# Antibody design against a Lactobacillus mannose-specific PTS IIA component

The target is the mannose-specific IIA component of a Lactobacillus phosphotransferase system (PTS), or possibly one domain of it.

Target sequence: MVEIVLASHGDYCLGLKQTAEMITGPAENLSALSFRPGEDPEQYQHDLQEMIESRMQKGEVLLLIDLKGGTPYNMAMLTKQKLDFKVIAGANVPMLLSLLTSSPANASEAVEIALNQENWGIELEEMPQVKHRRILK

The site combines a helix end and its adjoining loop (Q18, E21 to P26), a helical face running from P94 to S102, and a patch around E118, N119 and G121. The binder is an antibody Fv whose heavy chain starts on the first region and whose light chain covers the others.

Starting design: VH: QVQLQQSGTELMRPGASVKISCKAFGYIYKYATINWMKQRPGQGLDWIGYIYYNSGGTTNNRKFKGKATLTVDRSSSTAYMELSSLTSEDSAVYYCARADGLLFELGYWGQGTLVTVSA VL: DIVLTQSPTYLAVSLGQRATISCRASESVKLYPIQLLHWYQQKPGQPPKLLIYRASFLESGIPARFSGSGSRTDFTLTINPVETDDVATYYCQQTFSYPFTFGSGTKLEIK

Structure prediction before any mutation:
Amino acid sequence: MVEIVLASHGDYCLGLKQTAEMITGPAENLSALSFRPGEDPEQYQHDLQEMIESRMQKGEVLLLIDLKGGTPYNMAMLTKQKLDFKVIAGANVPMLLSLLTSSPANASEAVEIALNQENWGIELEEMPQVKHRRILK
Amino acid sequence: QVQLQQSGTELMRPGASVKISCKAFGYIYKYATINWMKQRPGQGLDWIGYIYYNSGGTTNNRKFKGKATLTVDRSSSTAYMELSSLTSEDSAVYYCARADGLLFELGYWGQGTLVTVSA
Amino acid sequence: DIVLTQSPTYLAVSLGQRATISCRASESVKLYPIQLLHWYQQKPGQPPKLLIYRASFLESGIPARFSGSGSRTDFTLTINPVETDDVATYYCQQTFSYPFTFGSGTKLEIK
């Protein structure tokens, strides 16, 4: 089973995990590490590396990040120099749900699911139109 | 291993009320719901509603509004369904089932409680 | 309310052969990208037992001869090969919209 790690500025990744688990039920392959204001980036990198190493004992790892750039991203890329895992930036709830409910066999398959634009769930919502039919005559 | 144990058979008269229990064993997931179903003899299943185990919030099928009341007692790990103003149409087996999350996959079922309403 | 129409109502299959049960929903049960359609087995005197969840995922402890497929409105439960232990009634259920509803059931028998 692919192990999914979430990283973000602030508690976005914790909220993402909570939202997903509220919907899917418990997700044993899902973990998260927030970068909070005032934290040491080097300590964050160490904690992220330890988390990824731990999850790699269970399966291949896909790291989902809030944004390209910033400390979570930069520390993830430094960690990627040492460890073999995949990284996707710009994660949202529909992307995470697609990963949790699809059961990808390996990290490459997980990346394909995550990058499928149909799984991003971004669309303009409109009220359904009601068809009017005349029954008389 | 038993995850949900329901109370026993109930023989009831019209107009009475009955309270069926569903005791949960082991760990209960934070967002678990206890769902209730009705099955008349030889027939299919009707979903009655569910209750959030931890908050006590409920969602009910409009078909059972005023008939079924769902409650939970976390201190005893027990969910309850009360059926009011019983008629012969309420004679059925009633099941509780647990879902972990909002996709409502009912992986854990109680053994069922037979309710018979006769004049 | 979403109506689930199962076919056939009764199904007799020779031991060792394939059984195919259809469930058609009156509306799509897709919660992007999730198919909120589940399959249960019920033997006489027993509660229903979850077989397949989200259209195609096999529940833990269920034999691999059970499988599910389909999307949106059209779903199929397949049993291959059929064994004597499979004599039961099978129900589909949707959990996409309230009220949650079950199909009317398919009774499987051995010829």
């Amino acid at each position: 089973m692919v192990e999914i790690v979430l990283a973000s500025h602030g508690d976005y990744c914790l909220g993402l995990k909570q939202t997903a688990e509220m919907i899917t039920g418990p997700a044993e392959n899902l973990s998260a590490l927030s970068f909070r204001p005032g934290e040491d980036p080097e300590q964050y990198q160490h904690d992220l590396q330890e988390m990824i190493e731990s999850r790699m004992q269970k399966g291949e790892v896909l790291l989902l990040i809030d944004l390209k750039g910033g400390t979570p991203y930069n520390m993830a890329m430094l960690t990627k120099q040492k460890l073999d895992f995949k990284v996707i930036a710009g994660a949202n709830v529909p992307m995470l749900l697609s990963l949790l409910t699809s059961s990808p066999a390996n990290a490459s398959e997980a990346v394909e699911i995550a990058l499928n634009q149909e799984n991003w769930g971004i669309e303009l919502e409109e009220m359904p139109q009601v068809k009017h039919r005349r029954i008389l005559k | 291993q038993v995850q949900l144990q329901q109370s026993g058979t109930e023989l009831m008269r019209p107009g009475a009320s009955v309270k069926i229990s569903c005791k949960a064993f082991g760990y209960i997931y934070k967002y678990a719901t206890i769902n209730w179903m009705k099955q008349r003899p030889g027939q299919g299943l009707d979903w009655i509603g569910y209750i959030y185990y931890n908050s006590g919030g409920t969602t009910n099928n409009r078909k059972f509004k005023g008939k079924a009341t769902l409650t939970v007692d976390r201190s005893s790990s027990t969910a309850y369904m009360e059926l009011s103003s019983l008629t012969s149409e309420d004679s059925a087996v009633y099941y509780c089932a647990r879902a972990d999350g909002l996709l409502f996959e009912l992986g854990y079922w109680g053994q069922g409680t037979l309710v018979t309403v006769s004049a | 309310d979403i109506v689930l129409t199962q076919s056939p109502t009764y199904l007799a299959v020779s031991l060792g052969q394939r059984a195919t049960i259809s469930c058609r929903a009156s509306e799509s049960v897709k919660l992007y990208p999730i198919q909120l359609l589940h399959w249960y087995q019920q033997k006489p005197g027993q509660p229903p037992k979850l077989l397949i969840y989200r259209a195609s995922f096999l529940e833990s402890g269920i034999p691999a001869r059970f499988s599910g497929s389909g999307s949106r409105t059209d779903f199929t439960l397949t049993i291959n090969p059929v064994e004597t232990d499979d004599v039961a009634t099978y129900y589909c259920q949707q959990t996409f919209s309230y009220p949650f509803t079950f199909g009317s059931g398919t009774k499987l028998e051995i010829k």

H: and L: mark heavy- and light-chain residues, numbered sequentially along each chain; target residues have no prefix. Every structure and binding outcome here is computed, not measured. Each design is built on and compared with the current lead, initially the starting design.

## H:L102->K + L:P33->L

H:L102 packs against M22 and I23 and hydrogen-bonds to their backbone, while L:P33 rests on S98. Taken together, the mutations appear to disfavor binding strongly. No reliable pose emerges. A charge beside nonpolar side chains may be costly, though either change could be responsible.

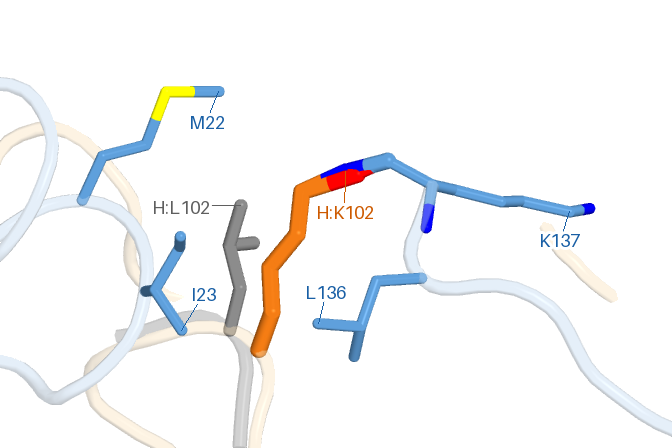
H:L102->K near M22 and I23, with the old side chain gray, the new one orange and target residues blue. Each close-up shows one of several predicted models, with close polar atoms joined by dashes; some don't hold up in repeat predictions, and the text doesn't count them.

## H:Y29->I

H:Y29 hydrogen-bonds to the E21 backbone and lies against G25 and P26. This mutation seems to diminish predicted affinity sharply. The model cannot place the antibody with confidence, probably because isoleucine has neither the hydroxyl nor the flat ring that suits this loop.

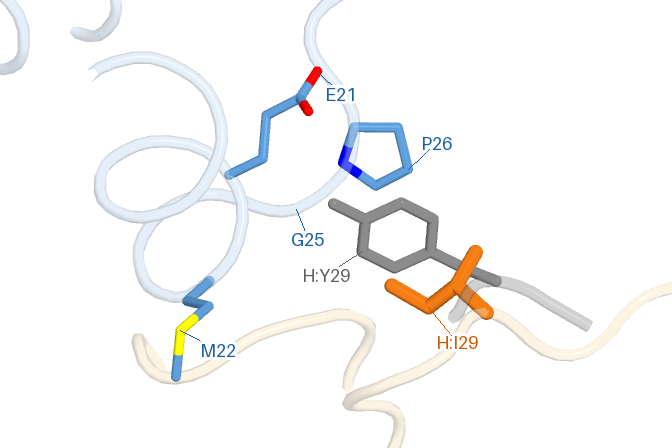
H:Y29->I near E21, G25 and P26.

## L:I34->N + L:R54->Y

Both original residues pack on T101, and L:R54 also hydrogen-bonds to its backbone. Note: the pair is expected to weaken the complex greatly. The pose becomes uncertain, plausibly because both supports for T101 change at once.

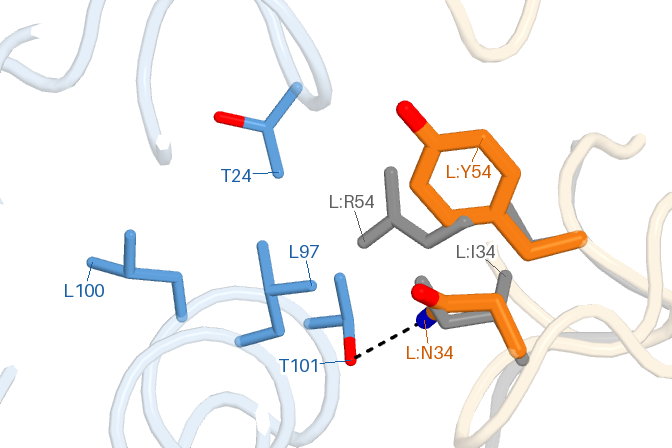
L:R54->Y + L:I34->N near L97 and T101.

## H:Y52->W + H:E105->R

Neither original residue keeps steady contact with the target. Given these mutations, the model would expect improved binding, and this design becomes the current lead. H:W52 reaches M22, where a larger ring suits the flexible, nonpolar methionine; H:R105 makes no lasting contact. The pose also shifts, bringing L:E27 to H132 and L:F96 to I135, so the gain cannot be assigned to tryptophan alone.

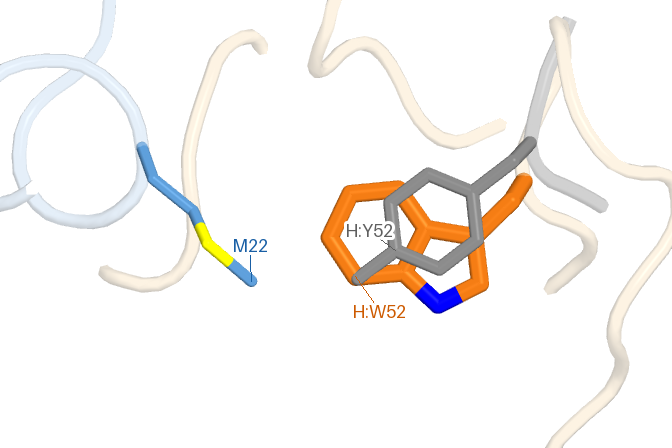
H:Y52->W beside M22.

## H:D100->M + L:T95->V

In the current lead, H:D100 packs on P26 and L:T95 grazes I135. Per the model, the pair probably boosts affinity, and both mutations are carried forward. H:M100 keeps the packing and restores a backbone hydrogen bond to G25 seen in the starting design, while L:V95 has no steady contact. Methionine may suit the proline ring better than a carboxylate does. Elsewhere, L:Y32 gains P94 and L:P33 gains N119, while losses include the L:E27 bond to H132 and H:L102 packing on M22.

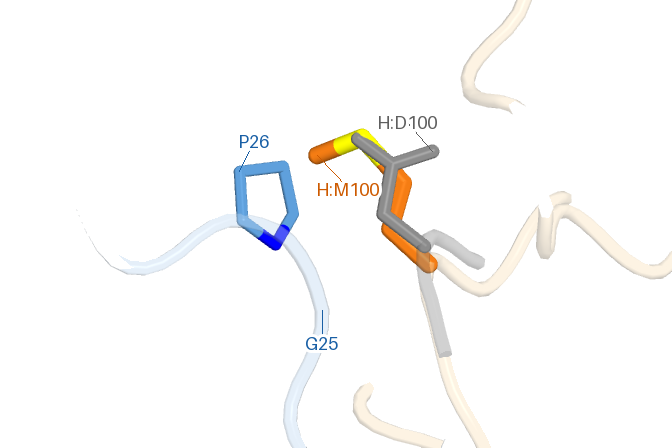
H:D100->M beside G25 and P26.

## H:G101->D + L:I34->L

H:G101 lightly brushes M22 through G25, and L:I34 packs on T101. As a pair, these mutations appear to disfavor binding heavily. No dependable pose results. Aspartate may crowd the target backbone, although the leucine could also contribute.

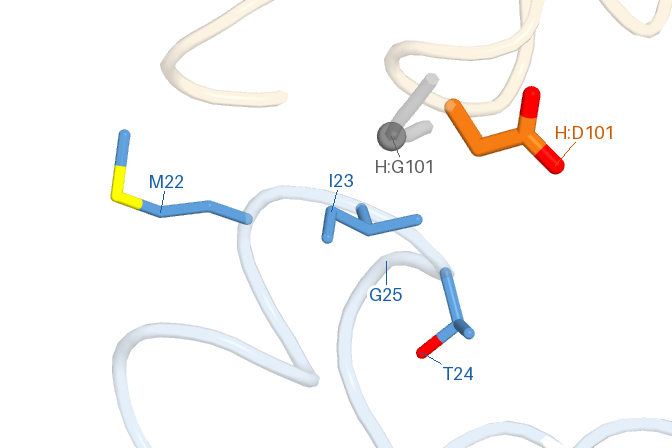
H:G101->D near M22, I23, T24 and G25.

## H:Y29->R + L:Y32->W

H:Y29 holds the E21 backbone, G25 and P26, while L:Y32 packs on P94 and G121. The combination seems to diminish predicted affinity substantially. In a shifted pose, H:R29 keeps P26 and forms a salt bridge with E28, and L:W32 moves to E118, packing on it and bonding to its backbone. These contacts apparently cannot replace the tyrosines' own, or the H:M100 bond to G25, which also disappears.

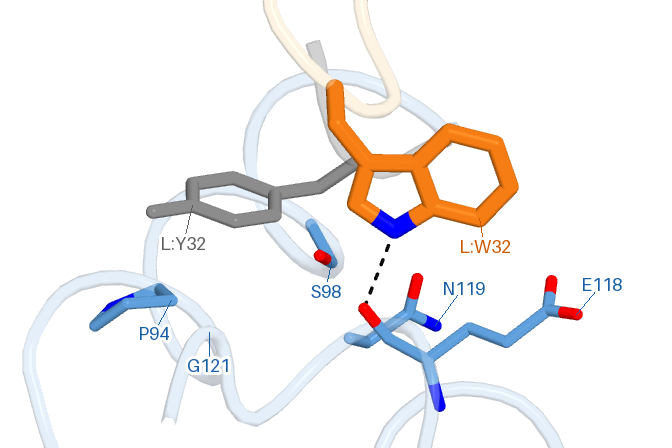
L:Y32->W near P94, E118, N119 and G121.

## L:Y32->W + L:F57->I

L:Y32 sits on P94 and G121, and L:F57 on S102. Note: these mutations are expected to weaken the complex considerably. L:W32 again leaves its position, hydrogen-bonding to the E118 backbone and N119, and L:I57 loses hold of S102. The recurring displacement suggests that tryptophan fits poorly here, though it is never tested alone.

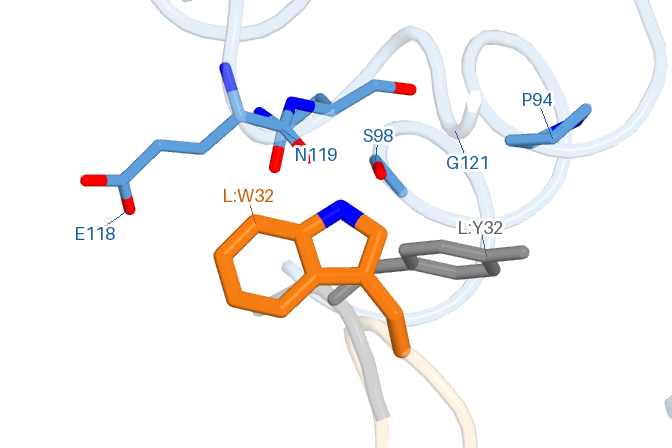
L:Y32->W with P94, S98, E118, N119 and G121.

## L:P33->S

L:P33 packs on S98 and N119. Given this mutation, the model would expect improved binding, making this design the current lead. L:S33 hydrogen-bonds to N119 through both backbone and side chain, and neighboring L:I34 gains packing on L97. Serine supplies a backbone NH and a hydroxyl that proline lacks, a likely better match for the asparagine.

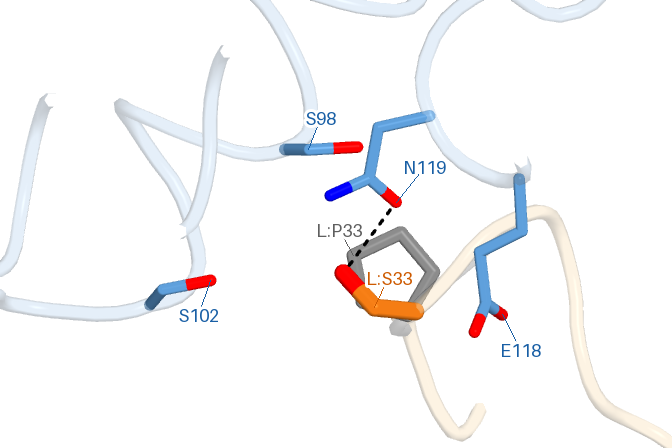
L:P33->S near S98 and N119.

## L:S97->D + L:F100->L

Neither position touches the target consistently. Per the model, the pair probably does not alter affinity, and it is not retained. The new side chains also stay clear of the target, which may explain the tolerance. An added L:S33 backbone bond to E118 brings no evident benefit.

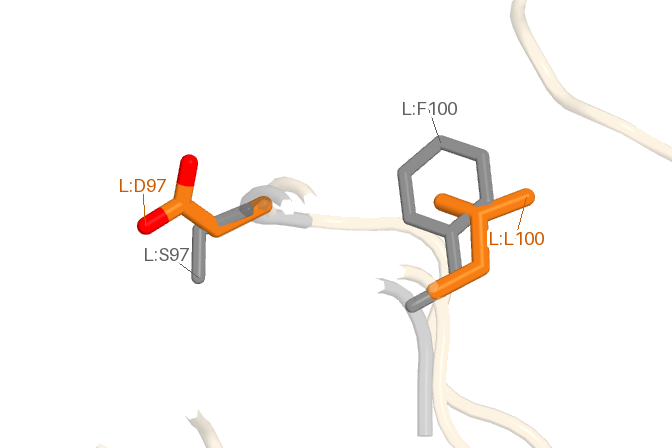
L:S97->D + L:F100->L, with no target residue near enough to show.

## H:G101->Y + H:L103->I

H:G101 skims M22, I23 and G25; H:L103 bonds to the I23 backbone and packs on I23 and T24. Together, the mutations appear to disfavor binding markedly. H:Y101 makes only glancing contact, H:I103 keeps just the I23 packing, and H:M100 loses G25 and P26. Added bulk or branching near the backbone probably disrupts the close fit of CDR-H3.

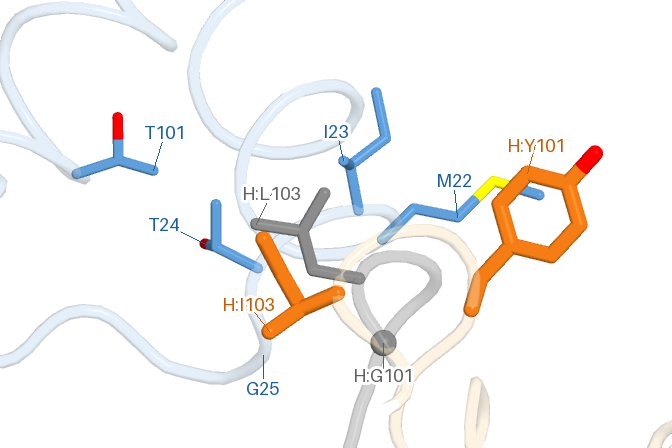
H:L103->I + H:G101->Y near M22, I23, T24 and G25.

## H:Y53->F

H:Y53 has no persistent target contact. This mutation seems to leave predicted affinity intact, and the current lead stands. Phenylalanine makes no steady contact either, so the hydroxyl appears dispensable.

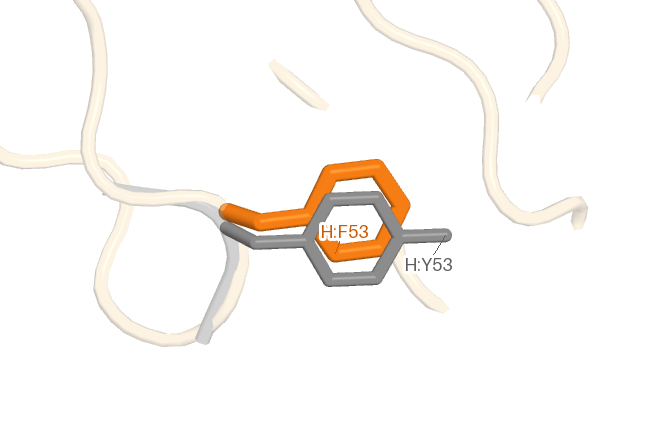
H:Y53->F, with no target residue close enough to draw.

## L:F57->Y

L:F57 packs on S102. Note: this mutation is expected to leave the complex about as strong as before, so it is not adopted. Tyrosine keeps the packing and adds hydrogen bonds to the T101 and S102 backbone. These may merely replace bonds to water, yielding little net gain.

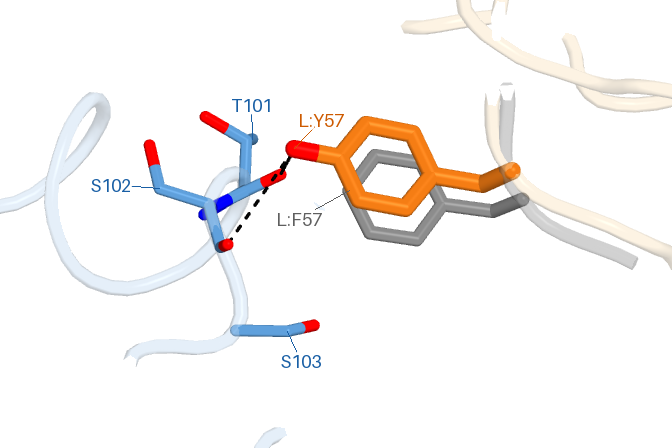
L:F57->Y beside T101, S102 and S103.

## H:G101->W + L:K30->Y

H:G101 lies just against M22, I23 and G25, while L:K30 forms a salt bridge with E118. Given these mutations, the model would expect greatly diminished binding. It finds no convincing pose. Tryptophan probably lacks room, and tyrosine cannot supply the positive charge that pairs with E118.

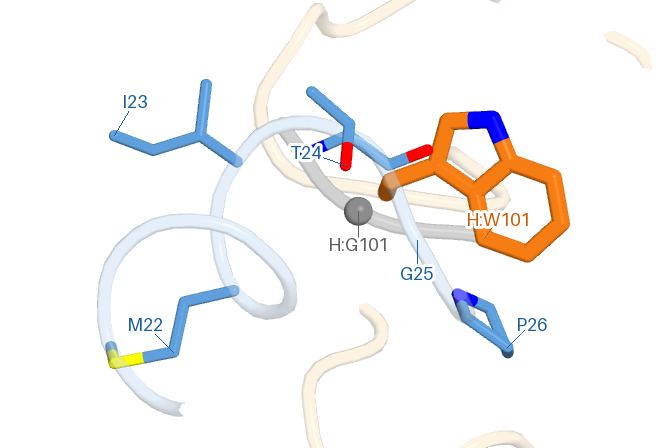
H:G101->W near M22 through P26.

## H:Y31->A + H:L102->V

H:Y31 hydrogen-bonds to Q18 and packs on E21 and M22. H:L102 bonds to the backbone of M22 and I23 and packs on I23. Per the model, the pair probably lowers affinity steeply. H:A31 retains only M22 and H:V102 only I23, while H:W52 loses M22 and H:M100 its G25 bond. The smaller side chains seem to loosen the whole heavy-chain grip.

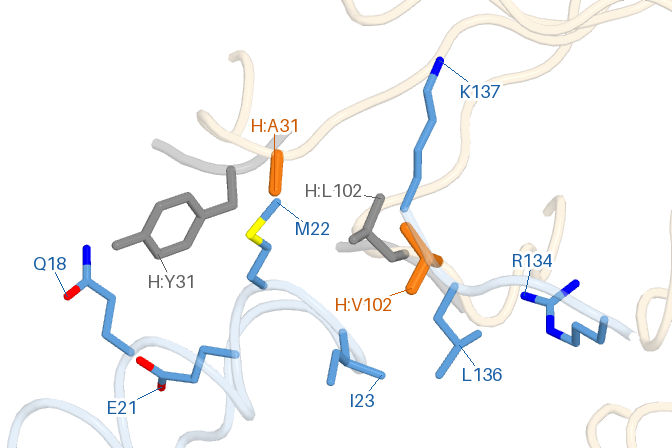
H:L102->V + H:Y31->A near Q18, E21, M22 and I23.

## L:S33->G + L:I34->L

L:S33 hydrogen-bonds to N119, and L:I34 packs on L97 and T101. Taken together, the mutations appear to disfavor binding, though less severely than the other losses so far. Glycine keeps the backbone bond to N119 but has no hydroxyl, and leucine keeps T101 but misses L97. Either loss could account for the decline.

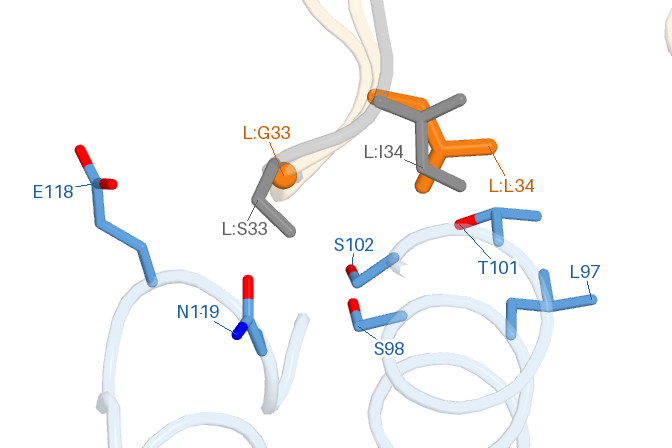
L:S33->G + L:I34->L near L97, T101 and N119.

## H:L102->G + L:S33->L

H:L102 packs on I23 and bonds to the M22 and I23 backbone, while L:S33 bonds to N119. The combination seems to diminish predicted affinity sharply. H:G102 preserves the backbone bonds without the packing, L:L33 merely rests on N119, and L:I34 loses L97. New light-chain contacts with I135 and L136 apparently do not compensate.

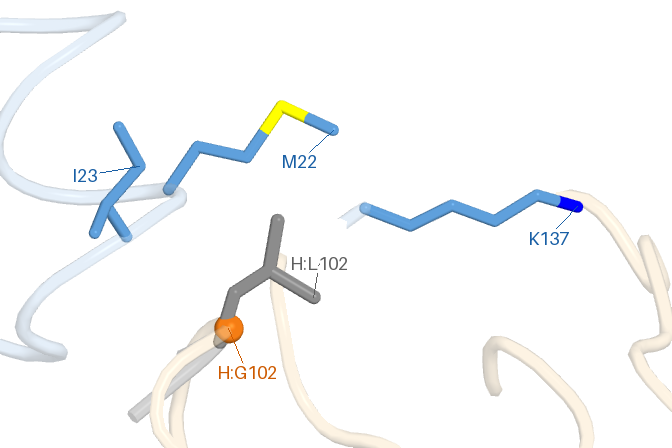
H:L102->G near M22 and I23.

## What the target wants from a binder

The best design carries H:Y52->W + H:D100->M + H:E105->R + L:P33->S + L:T95->V. It has a confidently modelled interface and is predicted to bind far better than the start.

Final design: VH: QVQLQQSGTELMRPGASVKISCKAFGYIYKYATINWMKQRPGQGLDWIGYIWYNSGGTTNNRKFKGKATLTVDRSSSTAYMELSSLTSEDSAVYYCARAMGLLFRLGYWGQGTLVTVSA VL: DIVLTQSPTYLAVSLGQRATISCRASESVKLYSIQLLHWYQQKPGQPPKLLIYRASFLESGIPARFSGSGSRTDFTLTINPVETDDVATYYCQQVFSYPFTFGSGTKLEIK

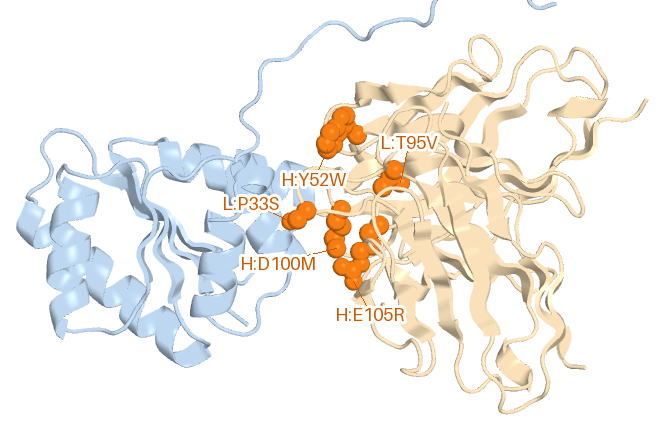
The final complex, with the target pale blue, the binder pale orange and side chains that differ from the start as orange spheres.

On the heavy chain, the predictions favor a CDR-H3 that hydrogen-bonds to the backbone of M22, I23 and G25, with nonpolar H:M100, H:L102 and H:L103 for packing and glycine at H:101. H:Y29 and H:Y31 provide rings and hydrogen bonds around Q18, E21 and P26, and H:W52 covers M22.

On the light chain, they favor small, polar L:S33 against N119, positive L:K30 beside E118, and L:Y32 on P94 and G121. L:I34 and L:R54 hold the L97 and T101 face, while either phenylalanine or tyrosine at L:57 serves for S102.

The predictions argue against a side chain at H:101, a shortened or charged H:102, replacing H:Y29, tryptophan at L:32, and leucine at L:33 or L:34. Much of this evidence comes from paired mutations; only the gain from L:P33->S and the loss from H:Y29->I are isolated. Extra hydrogen bonds alone do not ensure better predicted binding, and the favored designs preserve the close fit along M22 to P26.